# Recognition of a MANF homolog by a helical minibinder

An arginine projects from a helix of the target, the mesencephalic astrocyte-derived neurotrophic factor (MANF) homolog of Astrocoeniina, offering both a positive charge and a long flank for packing. Beside it lie two tyrosines and a loop bearing an aspartate.

Target sequence: MWLFIVLSLNALLSGYVFPGEAALQEGDCEVCIKFLTNFASKLTSKEMSDPGTIQEKLKDACAKAKKKENRFCYYIGGTSDAATGMLGEITKPMSYHKPPEKICERLKTRDSQICELQYDKQIDLKNVDLKKLRVKQLKKILSDWDEECVGCLEKSDFIRRVEQLKTEHSEL

Starting binder, 71 residues: SLRALYLKQLRKLRRRYARFKARVRRFKRAVKKNGDADSPENQDDAEFLKRMAKRQRRLIAATLRKVRASQ

Predicted structure:
Amino acid sequence: MWLFIVLSLNALLSGYVFPGEAALQEGDCEVCIKFLTNFASKLTSKEMSDPGTIQEKLKDACAKAKKKENRFCYYIGGTSDAATGMLGEITKPMSYHKPPEKICERLKTRDSQICELQYDKQIDLKNVDLKKLRVKQLKKILSDWDEECVGCLEKSDFIRRVEQLKTEHSEL
Amino acid sequence: SLRALYLKQLRKLRRRYARFKARVRRFKRAVKKNGDADSPENQDDAEFLKRMAKRQRRLIAATLRKVRASQ
Repeated sequence: MWLFIVLSLNALLSGYVFPGEAALQEGDCEVCIKFLTNFASKLTSKEMSDPGTIQEKLKDACAKAKKKENRFCYYIGGTSDAATGMLGEITKPMSYHKPPEKICERLKTRDSQICELQYDKQIDLKNVDLKKLRVKQLKKILSDWDEECVGCLEKSDFIRRVEQLKTEHSEL
Repeated sequence: SLRALYLKQLRKLRRRYARFKARVRRFKRAVKKNGDADSPENQDDAEFLKRMAKRQRRLIAATLRKVRASQ
């Protein structure tokens, strides 16, 4: 009985510490952090001082956003077809010079989809285990290189072809 | 009035949803043209569009309920 009480208290304290900490796991909020970092780097000090100016510039950046960045912009309300918005949750802390990582961490609590976004994997061929890729991913690598896999029937054939060409294309 | 605010919000949500439906139509046309519906990126995009359409319809329905409640 007493040991269960002590264990419960420790679990409770650990749980409160975890929810209260601003801990992002590696890879969390990849699109959010990269987009906001790049966006903020383009603003002058004068523009950064005004949340209204930041908001107009953010909407302009979102109008140009493609792929995953366009989806990020949809989630934050930066596109004309977004139903809801949280642009003030970005612009106000940015005007106080809060780093994108902290801004994105707070956005995660509002809508977890924001921080689940990842760019399409650009496969690091130097460090990837090709056996872990799917056949479609292997075909995409070859297609991006404008290469063919003549006589390829099984996954091992595609792996062998990618490995054969890897040194020729890895410097691009 | 409160009713007038909800009506203004309802019109805004419906206009934004109409634009969102145009995004869905453009996506479907592109997938049909390219024949790549089974790509991982397009499957993920299709799921995103499905989830967000449902979310937008729910917001419109909730706002309509507020209009009715404000009679």

None of these binders has been made or assayed; structures and binding outcomes alike are computed.

The arginine is Arg71, and the binder's second helix faces it together with target Tyr74 and Tyr75. The first helix meets the target loop around Asp81. Every substitution is made in the parent, the best binder so far.

(1) Scoring Asn34Ser with Phe48Trp suggests better predicted binding to the target. Position 34, in the first helix, makes no lasting contact with either side chain. In the second helix, Trp48 keeps the phenylalanine's packing against target Arg71, Tyr74 and Tyr75 and adds a hydrogen bond to Tyr75. Elsewhere, binder Arg16 settles against target Ala82, while binder Arg51 loses its hydrogen bond to target Gln113. The indole, larger and able to donate a hydrogen bond, is a plausible cause, though its effect is not isolated. This variant becomes the parent.

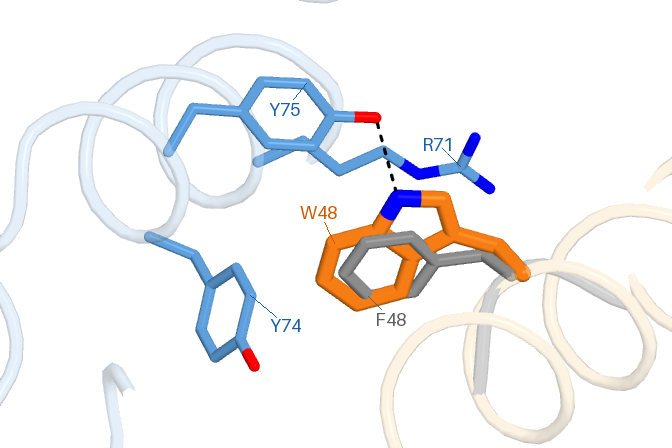
Phe48Trp beside Arg71, Tyr74 and Tyr75, with the old side chain gray, the new one orange and target residues blue. These views use one predicted model apiece and draw its polar contacts as dashes; the text counts only contacts that most of the models share.

(2) With Glu41Arg and Asp45Ser, the binder's predicted hold on the target loosens greatly. In the parent, these second-helix carboxylates pair with target Lys67 and Arg71, respectively. The variant cannot be placed reliably, but losing two salt bridges probably outweighs any relief of repulsion between Glu41 and target Asp120.

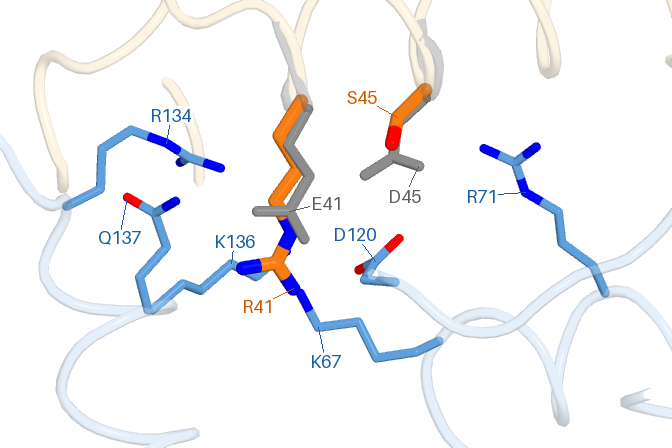
Glu41Arg and Asp45Ser laid onto the parent's pose, near target Lys67, Arg71 and Asp120.

(3) The Trp48Ser/Met52Lys variant's engagement with the target is expected to fade sharply. Both original side chains cover target Tyr74 and Tyr75. No dependable pose emerges; presumably serine is too small, and lysine too polar, to replace that cover.

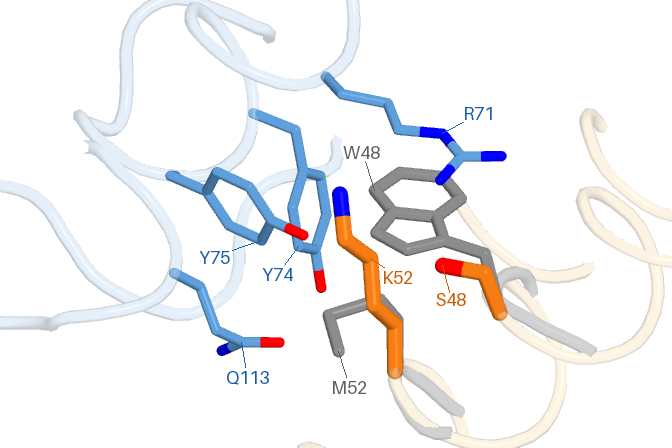
Trp48Ser and Met52Lys laid onto the parent's pose, near target Arg71, Tyr74 and Tyr75.

(4) Computed binding strength for the Asp44Tyr/Arg55Tyr variant is far lower than for the parent. Asp44 pairs with target Arg71 and Arg55 with target Asp111, on either side of the second helix's aromatic contact. The new arrangement is uncertain, but neutral tyrosine can reproduce neither salt bridge.

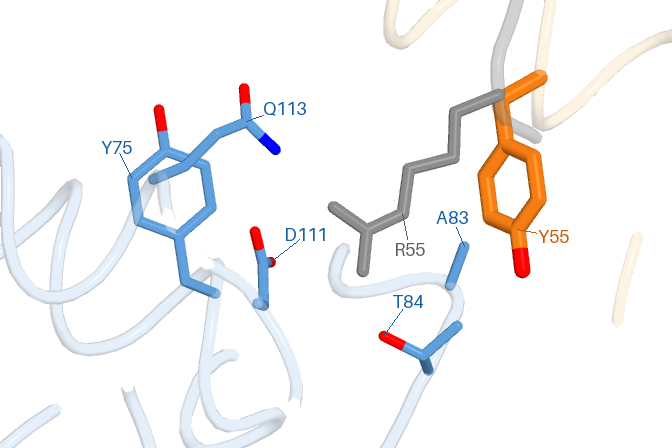
Arg55Tyr with target Tyr75, Thr84, Asp111 and Gln113.

(5) Scoring Leu13Ile with Arg51Glu suggests essentially unchanged predicted binding. Leu13, in the first helix, only grazes target Ala83, and isoleucine makes no steady contact. Position 51 has no steady partner before or after, which may explain why it tolerates charge reversal. Other contacts shift without net benefit, and the parent is retained.

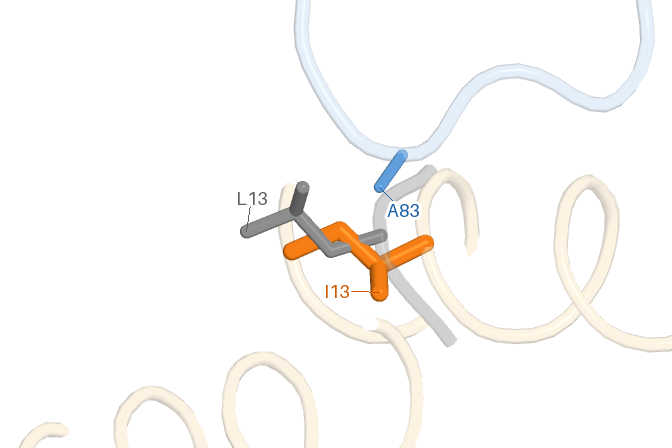
Leu13Ile with target Ala83.

(6) With Ser39Thr and Leu59Phe, the modelled hold on the target loosens. The binder's loop loses a faint contact between Ser39 and target Arg134. In the second helix, Phe59 rests against target Ala83 and Thr84, which leucine merely brushes. The added packing brings no overall gain, and the contacts do not explain the decline.

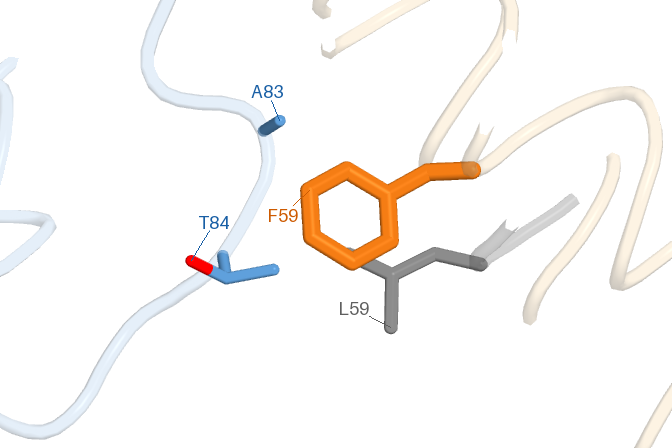
Leu59Phe with target Ala83 and Thr84.

(7) The Asp36Pro/Gln56Lys variant's engagement is predicted to fade markedly. Proline removes the salt bridge from the binder's loop to target Arg134. In the second helix, Lys56 retains glutamine's hydrogen bonds to target Tyr74 and the Asp81 backbone. The cost may lie in the lost ion pair, a constrained loop or a partly buried lysine charge.

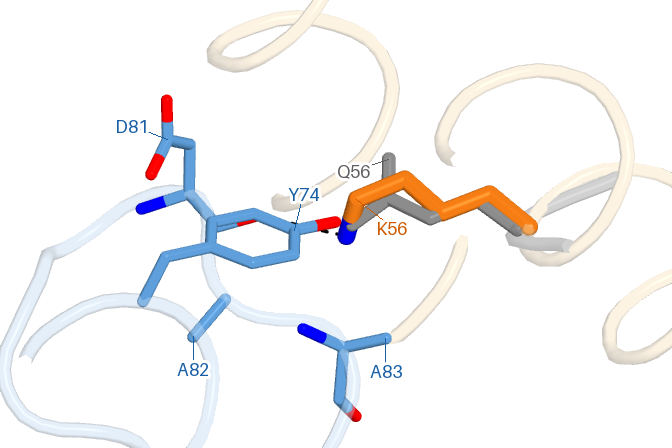
Gln56Lys with target Tyr74, Asp81 and Ala83, the parent laid onto the new pose.

(8) Predicted binding strength for the Asp36Tyr/Asp44Tyr variant is much lower than for the parent. Tyr36 lies against target Lys139 instead of pairing with Arg134, and Tyr44 meets target Arg71 through packing and a hydrogen bond instead of a salt bridge. Binder Glu41 also parts from target Lys67. Neutral contacts appear to be poor replacements for these charge pairs.

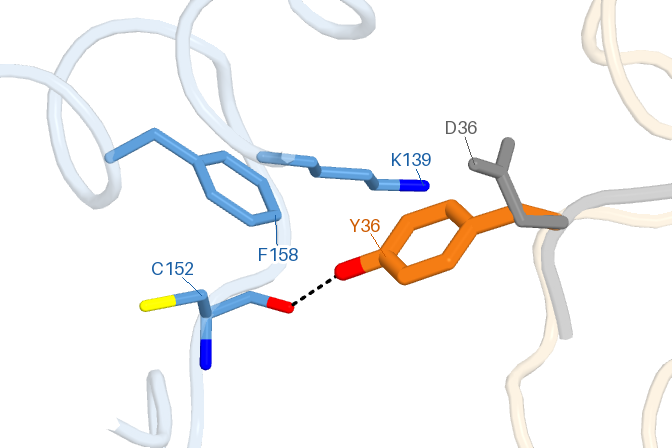
Asp36Tyr with target Lys139, Cys152 and Phe158, the parent laid onto the new pose.

(9) Scoring Arg16Glu with Arg19Ile suggests far poorer predicted binding. These first-helix arginines donate hydrogen bonds to the target backbone, Arg16 at Thr79 and Ala82, and Arg19 at Ser80. Their replacements preserve the packing but lose those bonds, implying that this loop needs donors as well as a fitting surface. Glutamate also brings negative charge toward target Asp81.

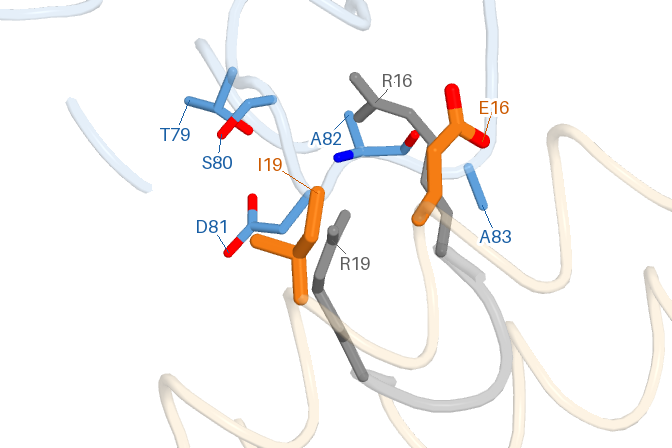
Arg16Glu and Arg19Ile with the target stretch from Thr79 to Ala83.

(10) With Arg16Tyr and Phe20Arg, the computed hold loosens severely, and no trustworthy pose results. In the parent, Arg16 bonds to the target backbone while Phe20, one turn along, lies against target Tyr74 and Asp81. Tyrosine probably cannot match arginine's multiple bonds, and Arg20 would put a charge where a nonpolar ring fits.

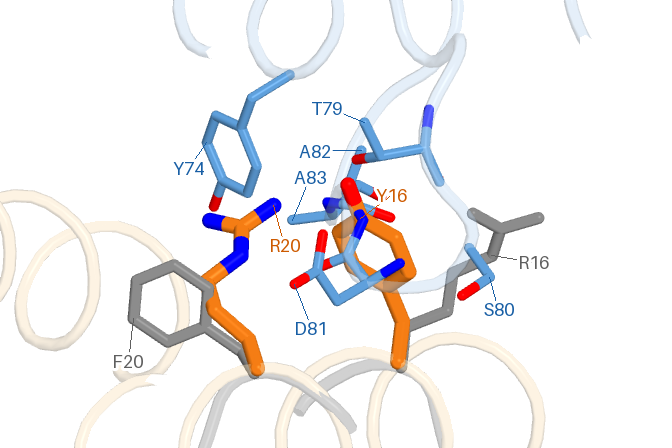
Arg16Tyr and Phe20Arg laid onto the parent's pose, near target Tyr74, Asp81 and Ala82.

(11) The Arg23Ile/Gln56Asn variant's engagement is expected to fade steeply. Arg23, in the first helix, forms a hydrogen bond with target Asn70 and a salt bridge with Asp81. The variant adopts a different pose, in which Ile23 skims target His97 and Pro99 and the shorter Asn56 has no stable contact. Losing both links to Asp81 may be what lets the binder shift.

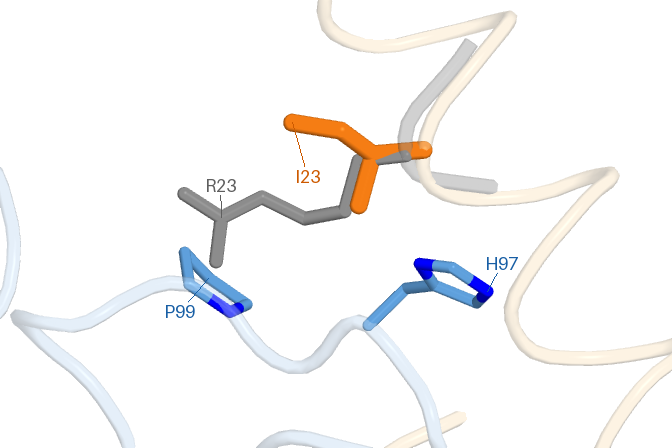
Arg23Ile with target His97 and Pro99, the parent laid onto the new pose.

(12) Modelled binding strength for the Arg19Gln/Ser39Gln variant seems lower than for the parent. Gln19 still lies against target Ser80 and Asp81 but lacks the backbone hydrogen bond, and Gln39 gives up serine's light touch on target Arg134. As in variant 9, arginine's reach may matter, although neither variant isolates it.

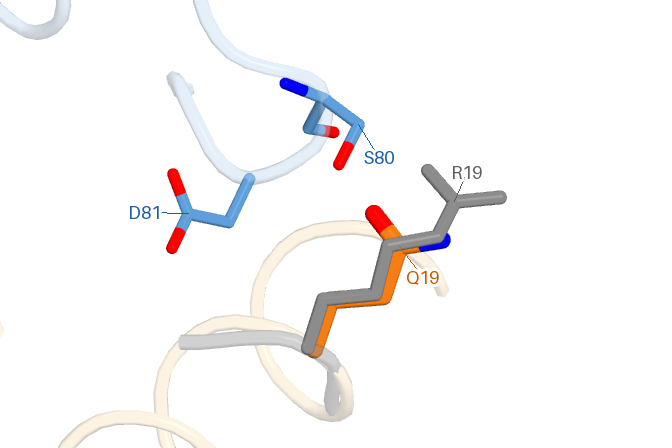
Arg19Gln with target Ser80 and Asp81.

(13) Scoring Asp45Glu with Gln56His suggests better predicted binding. Glu45 keeps the salt bridge to target Arg71, while His56 stays against target Ala83 without glutamine's two hydrogen bonds. Binder Arg55 gains a hydrogen bond to target Thr84, and binder Glu41 loses its pairing with target Lys67. Glutamate's extra length or histidine's flat ring may fit better, but the contacts give no clear explanation. This variant becomes the parent.

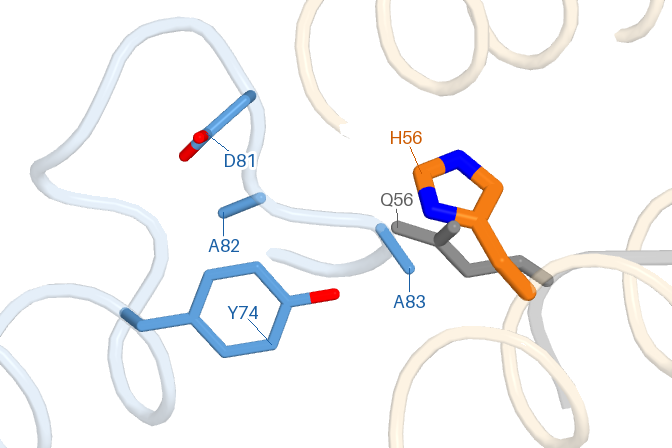
Gln56His with target Tyr74, Asp81, Ala82 and Ala83.

(14) With Glu45Asp and Leu59Phe, the predicted hold loosens. Asp45 still pairs with target Arg71, binder Glu41 regains target Lys67, and Phe59 again presses on target Ala83 and Thr84. Both variants bearing Phe59 fare worse, hinting that the ring suits this spot poorly, though shortening residue 45 may contribute here.

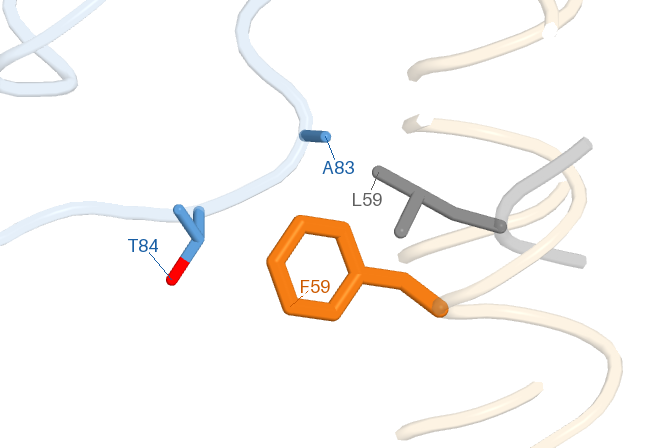
Leu59Phe beside target Ala83 and Thr84.

(15) The Trp48Glu/Met52Leu variant's engagement is predicted to fade drastically, leaving no reliable pose. Although glutamate could in principle pair with target Arg71, it lacks the broad face that tryptophan presents to Tyr74 and Tyr75. Branched leucine may also follow those rings less well than flexible methionine.

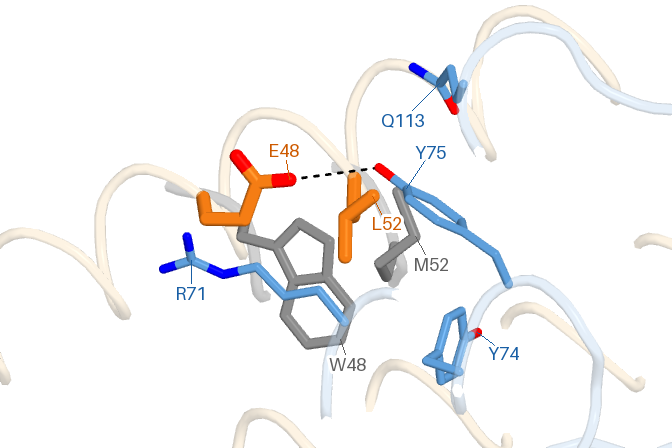
Trp48Glu and Met52Leu laid onto the parent's pose, near target Arg71, Tyr74 and Tyr75.

The best design is variant 13, which carries Asn34Ser, Asp45Glu, Phe48Trp and Gln56His. It is predicted to bind far better than the starting binder, and its interface is modelled with confidence.

Final sequence: SLRALYLKQLRKLRRRYARFKARVRRFKRAVKKSGDADSPENQDEAEWLKRMAKRHRRLIAATLRKVRASQ

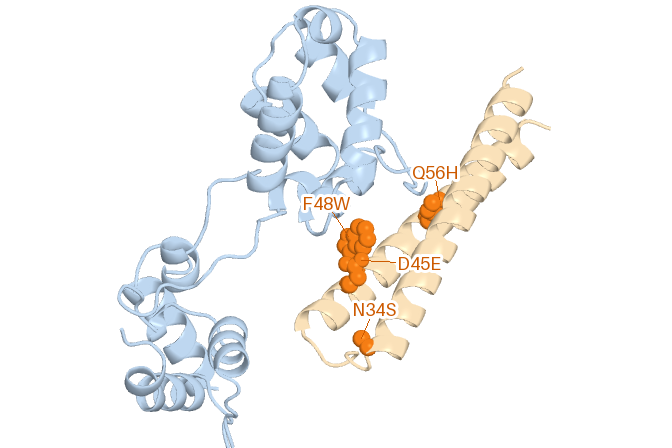
The final complex, with the target pale blue, the binder pale orange and side chains that differ from the start as orange spheres.

Because the substitutions come in pairs, preferences at single positions remain inferences. Against the target's helical surface, the predictions favor a large aromatic at binder position 48, with tryptophan the best tried, and methionine at 52, together covering Tyr74 and Tyr75. Complementary charges flank this patch: binder Asp44 and Glu45 for target Arg71, and binder Arg55 for target Asp111.

Along the target's Asp81 loop, the predictions favor long hydrogen-bond donors in binder Arg16, Arg19 and Arg23, with Phe20 and His56 supplying packing. They disfavor small or charged residues over the tyrosines, tyrosine in place of salt-bridging residues, and phenylalanine at 59. Every variant that alters Asp36 or Ser39 in the binder's loop also fares worse, so both are best kept, whereas positions 13 and 51 appear tolerant.